The starting design was a nanobody (VHH) modelled against a bacterial lumazine-binding protein, possibly one domain of a longer chain. It sat across helices, strands and loops of the target, using all three complementarity-determining regions (CDRs).

Target sequence: MVIDEIRSFLNDYFDVLQDQNLTKFDNVFDSGSVLYSAQNGAVVVRPFNDYRVMVQGRESPESKDSPRLDEILMIDILSSEMALVKVRLRLFDSIMADYLNLMKVDGQWRIYAKHFHRVGDAI

Starting nanobody: ELQLVESGGGLVQAGGSLTVSCAASGRPFSGYIMAWSRQAPGKERELVAGIDFLGFAHYADTVKGRFTISRDNAKNTLYLQMNSLKPEDTAMYYCAARNGDEVTLTDRYDYWGQGTQVTVSG

Predicted starting complex, target first:
Amino acid sequence: MVIDEIRSFLNDYFDVLQDQNLTKFDNVFDSGSVLYSAQNGAVVVRPFNDYRVMVQGRESPESKDSPRLDEILMIDILSSEMALVKVRLRLFDSIMADYLNLMKVDGQWRIYAKHFHRVGDAI
Amino acid sequence: ELQLVESGGGLVQAGGSLTVSCAASGRPFSGYIMAWSRQAPGKERELVAGIDFLGFAHYADTVKGRFTISRDNAKNTLYLQMNSLKPEDTAMYYCAARNGDEVTLTDRYDYWGQGTQVTVSG
């Protein structure tokens, strides 16, 4: 049950990264969420509102016919309301790996924190 | 389609300062990773600075501490402030843009301008 809910949520997450539909985006990310990455010895901090503006302003991978790679690498369930997930995916010409901190609030799973990392070039 | 036009190049004395600009048109550039590249006569093109959509910047070692990249998303304009200029900074300077979430200083940019010449004398 919980695992199936999380898998369904992750499919929605992968779809949002490709079509960049803002209504779906708002259902996947909590409005208080923050995205983080470590790059060149510094922490990149990307609050939800700033990331949403960037998504609104760019061409989606789907609109450019970009190939997909959607892989679930780990689902670590802490409770019926909390999980840590690792995924790997293609975003434009990059292979990305994400840690997603998920919580279920009012019956809805959302991302509350995301760590992202560029693994390398997509072929 | 995103189009990029550089301006502000010129002749400057060694030790001087210059700012080059890149105007974007055709669509908002706020969702793009932006960069400056340069090519000196007889040399390969090199990326000298890049900046993400929130202003996190990366620099090549050859310009770190002397050059500052910045962007104004409301004006669709990218800037490169160049201080303490040296004759070896003489090059054609190109504005570049790519899709993606992370700045790279390794060449794979999708959109390029035609360049603005910077010449450092003396």

All structures and binding outcomes were computed, and none was measured. Numbering is sequential along each chain and follows no antibody scheme.

In CDR1, Arg27 and Tyr32 met target Glu59. In CDR2, Asp52 paired with target Arg46, while Phe53, Leu54, Phe56 and His58 lay against the surrounding surface. In CDR3, Asp101 paired with target Arg58, Glu102 rested against target Arg118, and Arg108 paired with target Asp121. Each step made one replacement in the running best, initially this nanobody.

Taken on its own, E102Y in CDR3 appeared binding-neutral in the prediction. Glu102 had packed against target Gln39 and Arg118 and hydrogen-bonded to the Arg118 backbone. Tyrosine kept the packing without that bond, and binder Gly100 lost its backbone bond to target Arg58. A large neutral side chain could apparently stand in for the acid. Glu102 was retained.

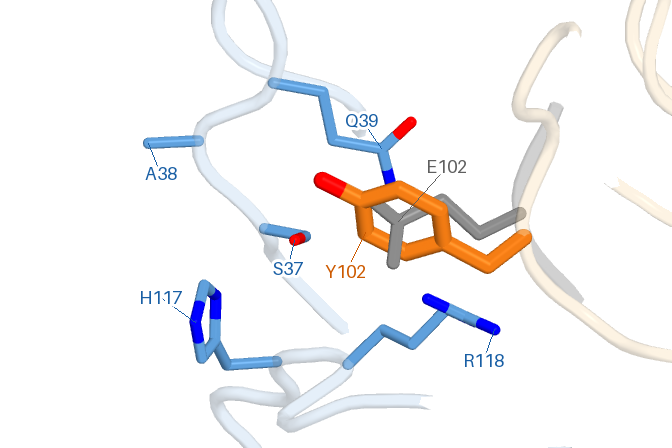
E102Y is shown near target Gln39 and Arg118, with the old side chain gray, the new one orange and target residues blue. In every panel, a dashed line is a polar contact in that particular model; only those that persist from model to model count as bonds in the text.

The F53Y variant, altered in CDR2, was compared with the running best, and its predicted binding was judged equivalent. Phe53 had lain against target Arg46, Asp50, Tyr51 and Met54. Tyrosine added a hydrogen bond to Arg46 but packed only against Arg46 and Met54, so the gain and loss may have cancelled. The replacement was not kept.

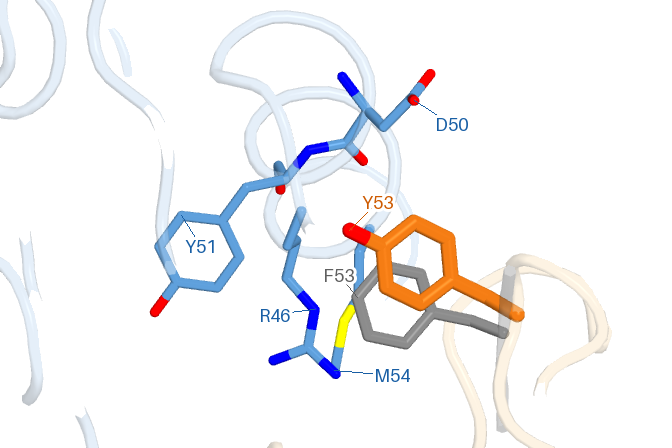
F53Y is shown with target Arg46, Asp50, Tyr51 and Met54.

The Y32F variant, altered in CDR1, was predicted to bind about as strongly as the running best. Removing the hydroxyl exchanged a hydrogen bond to target Glu59 for ring packing on the same residue. New hydrogen bonds from binder Asn99 to Glu59, and from binder Arg27 to the target Gly57 backbone, may have compensated. Tyr32 stayed.

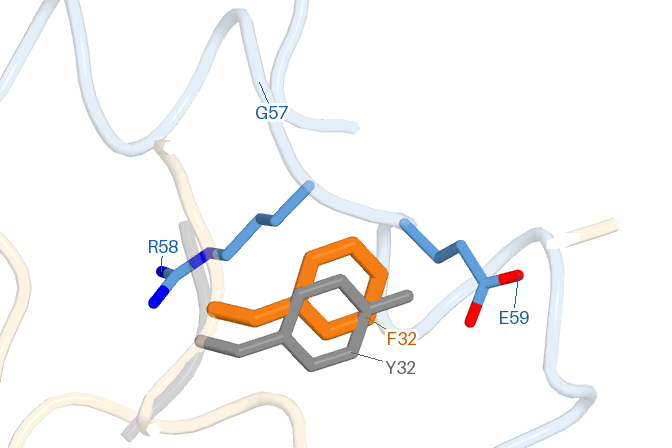
Y32F is shown with target Gly57, Arg58 and Glu59.

The modelled interface after R98M in CDR3 was plausibly as stable as before. Arg98 had placed its positive charge near target Arg118, whereas methionine made no lasting contact with the target. Any repulsion between the arginines therefore seemed to cost little, and the starting design remained the running best.

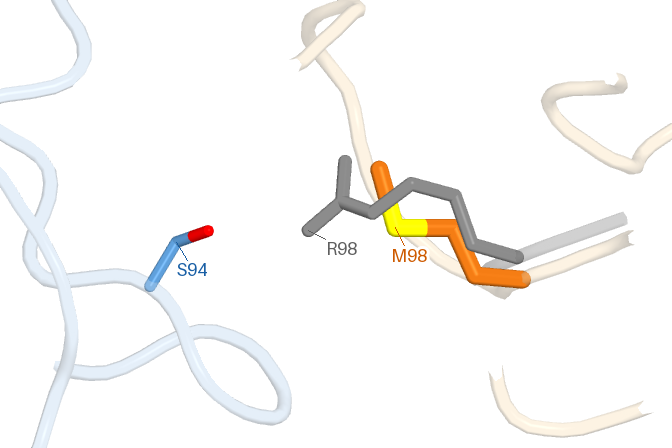
R98M is shown beside target Ser94.

Taken on its own, L54N in CDR2 appeared to favor binding in the prediction. Leucine had simply rested against target Arg46 and Asp50, while asparagine hydrogen-bonded to both. An amide can donate and accept hydrogen bonds, which probably suited this charged patch better than a hydrocarbon of similar size. Binder Asp101 also gained a hydrogen bond and packing with target Tyr51, and binder Phe53 traded contact with target Arg46 for Val53. L54N was carried forward.

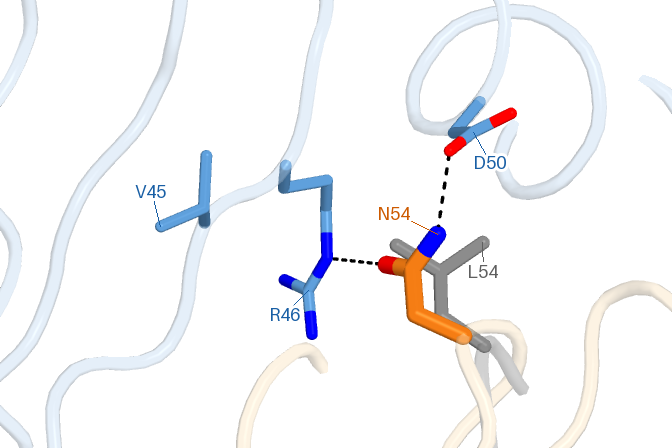
L54N is shown with target Val45, Arg46 and Asp50.

Against the new running best, the predicted binding of the D52W variant was judged far worse. This CDR2 aspartate had formed a salt bridge with target Arg46. The variant could not be placed reliably on the target, so the lost charge pair and the bulk of the indole were only likely causes. Asp52 was retained.

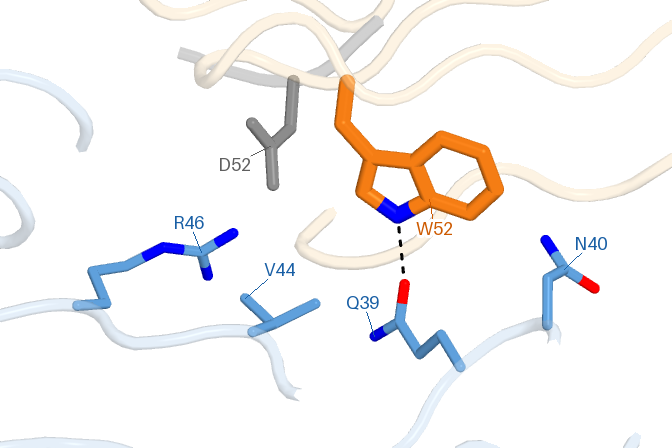
D52W is shown with target Gln39, Asn40, Val44 and Arg46.

The F56Y variant, altered in CDR2, was predicted to bind more strongly. Phe56 had packed against target Gln39, Ala42 and Val44. Tyrosine stayed against Gln39 and Val44 and added a hydrogen bond to the Gln39 backbone, plausibly anchoring the ring. Although binder Arg27 lost its packing against target Glu59, L54N/F56Y became the running best.

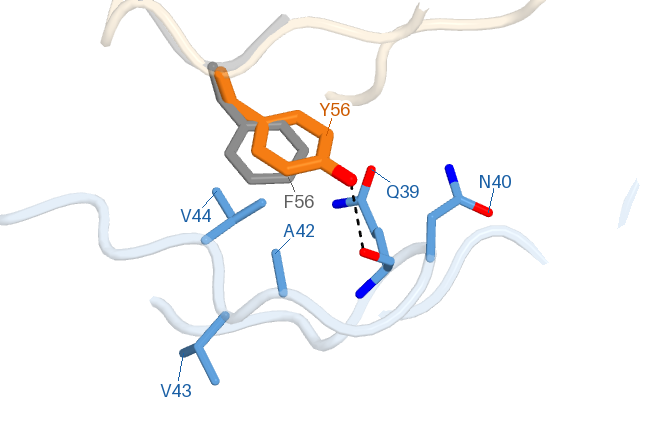
F56Y is shown with target Gln39, Ala42, Val43 and Val44.

The modelled interface after D101M in CDR3 was plausibly much less stable. Asp101 had formed a salt bridge with target Arg58, a hydrogen bond to Tyr51 and a backbone hydrogen bond to Arg46. Methionine lost these, although it kept the packing against target Tyr51 and Leu91 and reached Met96 and Phe116. Extra nonpolar contact apparently could not repay the loss of the polar network, and Asp101 stayed.

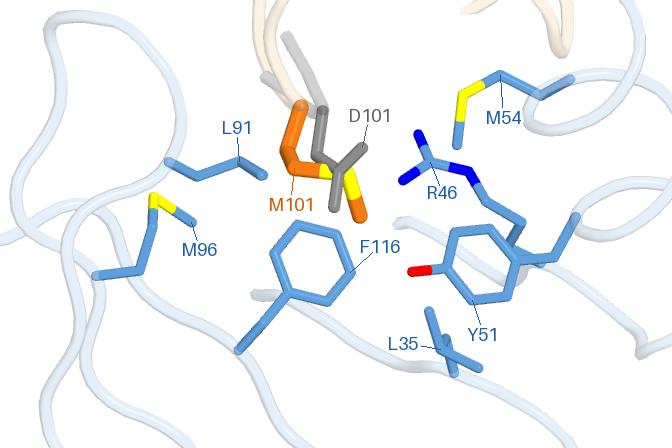
D101M is shown with target Arg46, Tyr51, Leu91, Met96 and Phe116.

By itself, E102G in CDR3 appeared to disfavor predicted binding strongly. In the running best, Glu102 had hydrogen-bonded to target Ser37 and the Arg118 backbone and packed against Gln39, Phe116 and Arg118. Glycine only grazed Gln39 and Arg118. Bonds from binder Asn54 to target Asp50 and from binder Gly100 to target Arg58 also disappeared. Removing the side chain probably left a gap and loosened the loop. The variant was set aside.

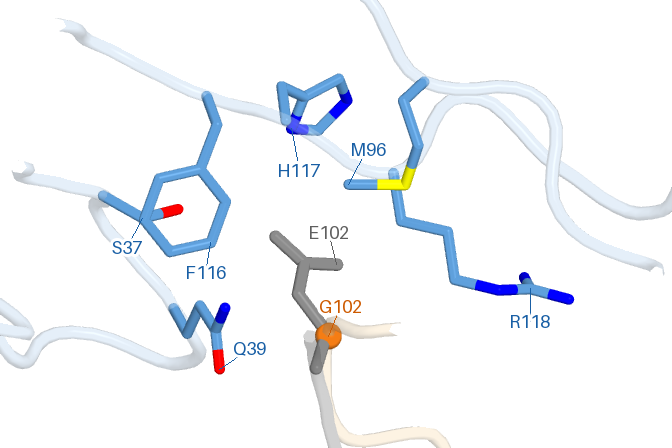
E102G is shown with target Ser37, Gln39, Phe116 and Arg118.

The N99L variant, altered in CDR3, was compared with the running best, and its predicted binding was judged better. Asparagine had packed only against target Phe92, whereas leucine also reached Arg58 and Lys64, whose long aliphatic stems can offer a nonpolar surface. Binder Arg27 and Tyr32 gained packing against Arg58 too, and binder Asp110 no longer lay near the like charge of target Asp93. L54N/F56Y/N99L became the running best.

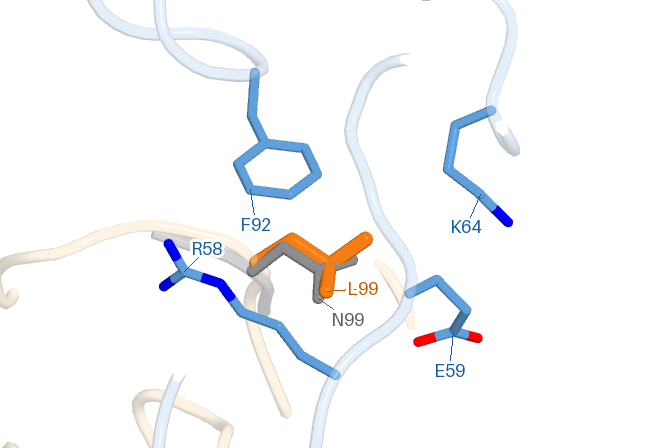
N99L is shown with target Arg58, Glu59, Lys64 and Phe92.

The L99W variant was expected to bind much less strongly. Leucine had fitted among target Arg58, Lys64 and Phe92, but tryptophan gave no dependable binding arrangement. The site seemed to reward nonpolar character only within a size limit, and Leu99 was kept.

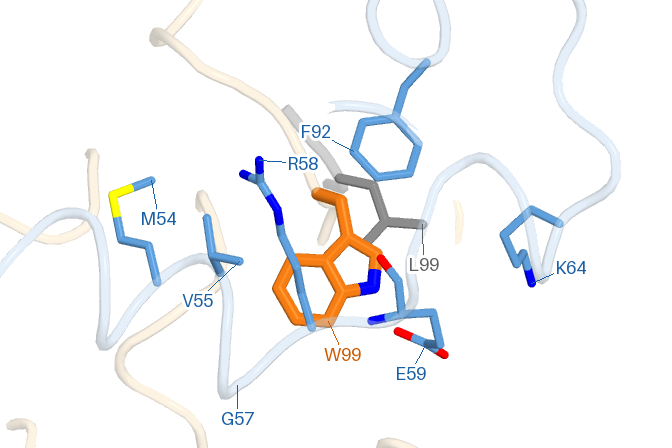
L99W is shown laid onto the earlier design's pose, near target Arg58, Lys64 and Phe92.

The modelled interface after S30V in CDR1 was plausibly far less stable. Serine had only brushed target Val53 and Met54, and valine made similarly faint contact with Val53 and Gly57, which did not explain so large a change. Elsewhere, binder Arg27 and Tyr32 lost their packing against target Arg58, and binder Arg98 lost a salt bridge it had by then formed with target Asp93, suggesting an indirect effect on loop position. Ser30 stayed.

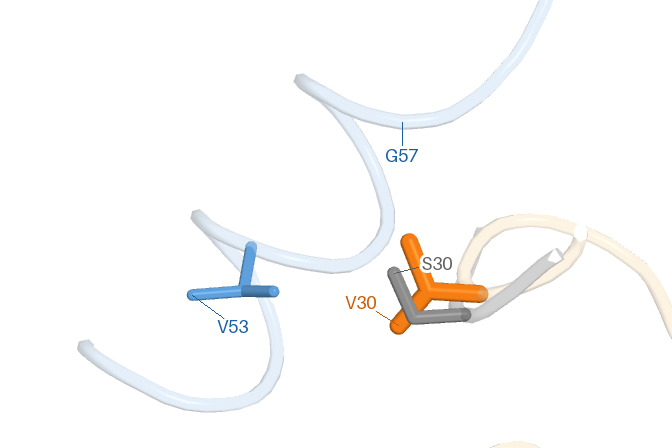
S30V is shown with target Val53 and Gly57.

Taken on its own, G100Y in CDR3 appeared to disfavor binding heavily in the prediction. The Gly100 backbone had hydrogen-bonded to target Arg58, and the variant had no reliable placement. The loop may have lacked room for a ring or needed a conformation most accessible to glycine. The running best was unchanged.

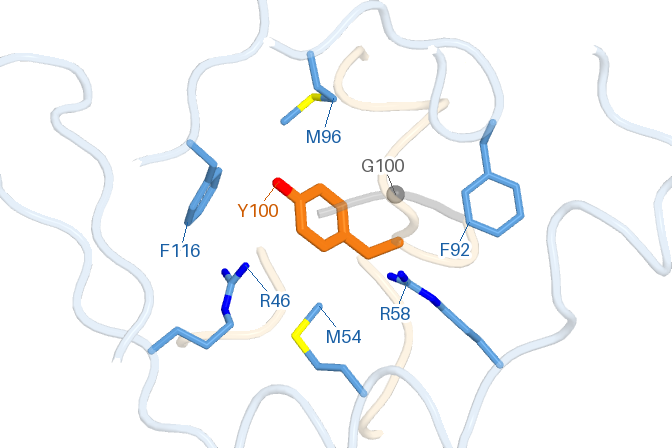
G100Y is shown laid onto the earlier design's pose, near target Arg46, Met54, Arg58 and Phe92.

Set against the running best, the D101R variant was judged far worse in predicted binding. Aspartate had engaged target Arg46, Tyr51, Arg58 and Leu91, while arginine yielded no trustworthy pose. A longer, positive side chain probably conflicted with the target arginines. Together with D101M, this pointed to a need for the carboxylate, which was retained.

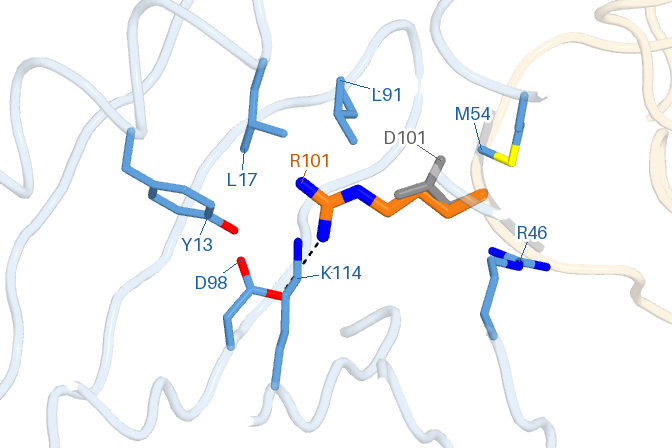
D101R is shown with target residues including Arg46, Met54 and Leu91.

The F53L variant was predicted to bind much less strongly. In CDR2, Phe53 had spanned Asp50, Val53 and Met54 on a target helix, but leucine reached only Met54. Binder Tyr56 also lost the packing and backbone hydrogen bond it now made with target Val43, and binder Arg98 lost its pairing with target Asp93. Since tyrosine had been tolerated earlier, a broad aromatic face seemed to matter. Phe53 was kept.

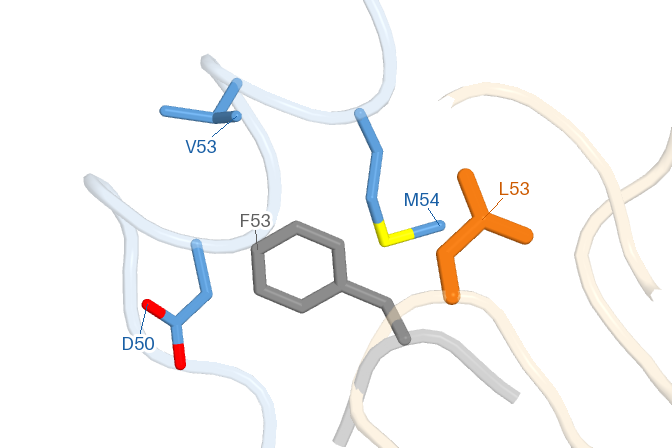
F53L is shown with target Asp50, Val53 and Met54.

The computed interface after Y111F in CDR3 was plausibly much less stable. Tyr111 had hydrogen-bonded to and packed against target Glu59, whereas phenylalanine held no consistent contact. Binder Tyr32 also lost its bond to Glu59, and both it and binder Arg27 stopped packing against target Arg58. This hydroxyl, unlike that of Tyr32, may have organized the whole patch. Tyr111 stayed.

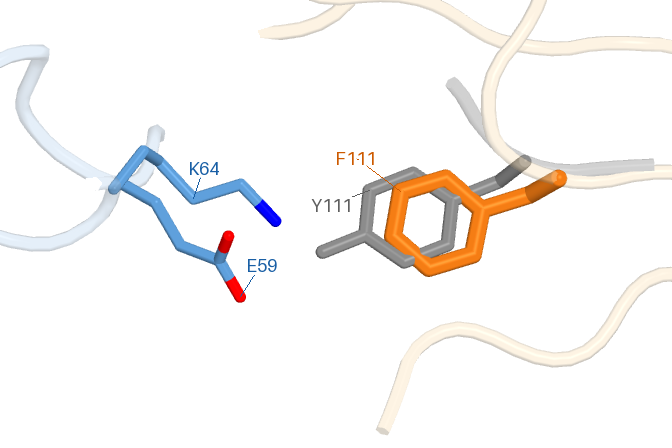
Y111F is shown with target Glu59 and Lys64.

By itself, R108Y in CDR3 appeared to disfavor predicted binding strongly. Arg108 had formed salt bridges with target Asp93 and Asp121 and a hydrogen bond to the Ala122 backbone. Tyrosine bonded to and packed against Asp93 alone, and contacts of binder Tyr56 with target Val43 and binder Arg98 with Asp93 were lost. A neutral ring presumably could not replace a cation between these acids, and Arg108 was retained.

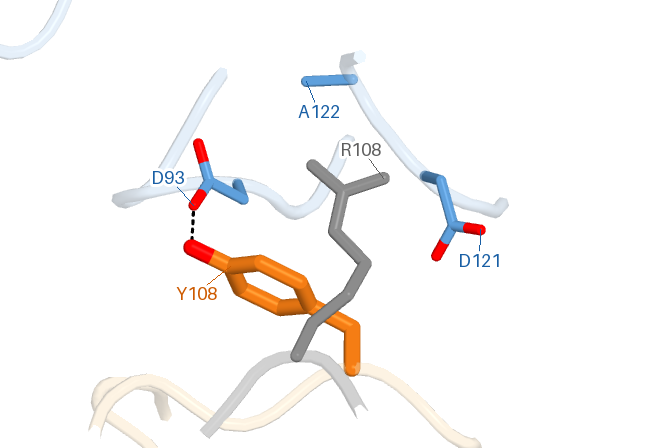
R108Y is shown with target Asp93, Asp121 and Ala122.

The E102D variant was compared with the running best, and its predicted binding was judged far worse. Aspartate, shorter by one methylene, still packed against target Arg118 but lost the bond to its backbone and the packing against Gln39. Binder Val103 gained a backbone bond to Gln39, while binder Arg27, Tyr56 and Arg98 each lost contacts. With glycine also unfavorable and tyrosine tolerated in the starting design, reach seemed more important than charge. Glu102 was kept.

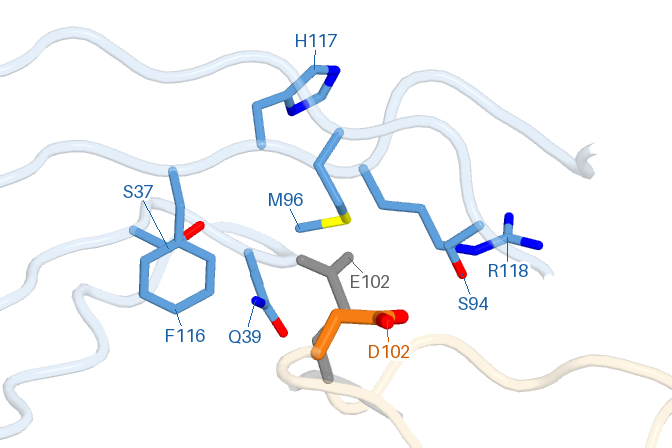
E102D is shown with target Ser37, Gln39, Phe116 and Arg118.

The best design overall was L54N/F56Y/N99L. It was predicted to bind far better than the starting nanobody, and its interface was modelled with confidence.

Final sequence: ELQLVESGGGLVQAGGSLTVSCAASGRPFSGYIMAWSRQAPGKERELVAGIDFNGYAHYADTVKGRFTISRDNAKNTLYLQMNSLKPEDTAMYYCAARLGDEVTLTDRYDYWGQGTQVTVSG

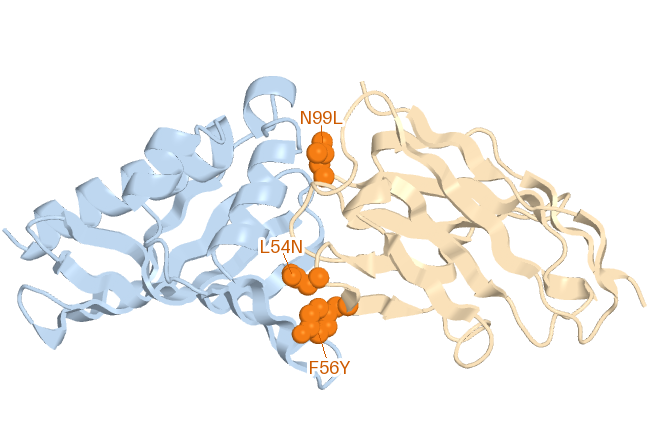
The whole final complex is shown with the target pale blue, the binder pale orange and the side chains of L54N/F56Y/N99L as orange spheres.

The predictions favored a binder that answered the target's charges: Asp52 opposite target Arg46, Asp101 opposite target Arg58, and Arg108 between target Asp93 and Asp121. In CDR2, they favored an aromatic ring at position 53 against the target helix, a hydrogen-bonding amide at 54, and a tyrosine at 56 able to reach the target backbone. In CDR3, they favored a medium-sized nonpolar side chain at 99, glycine at 100, a side chain at 102 long enough to pack against both target Gln39 and Arg118, and the Tyr111 hydroxyl facing target Glu59.

Phenylalanine at binder position 32 and methionine at 98 were tolerated, although both were tested only in the starting design, before Arg98 paired with target Asp93. The predictions argued against large rings at 52, 99 and 100, loss of the matching charge at 101 or 108, smaller side chains at 53 and 102, removal of the hydroxyl at 111, and valine in place of Ser30, despite that residue's slight contact with the target.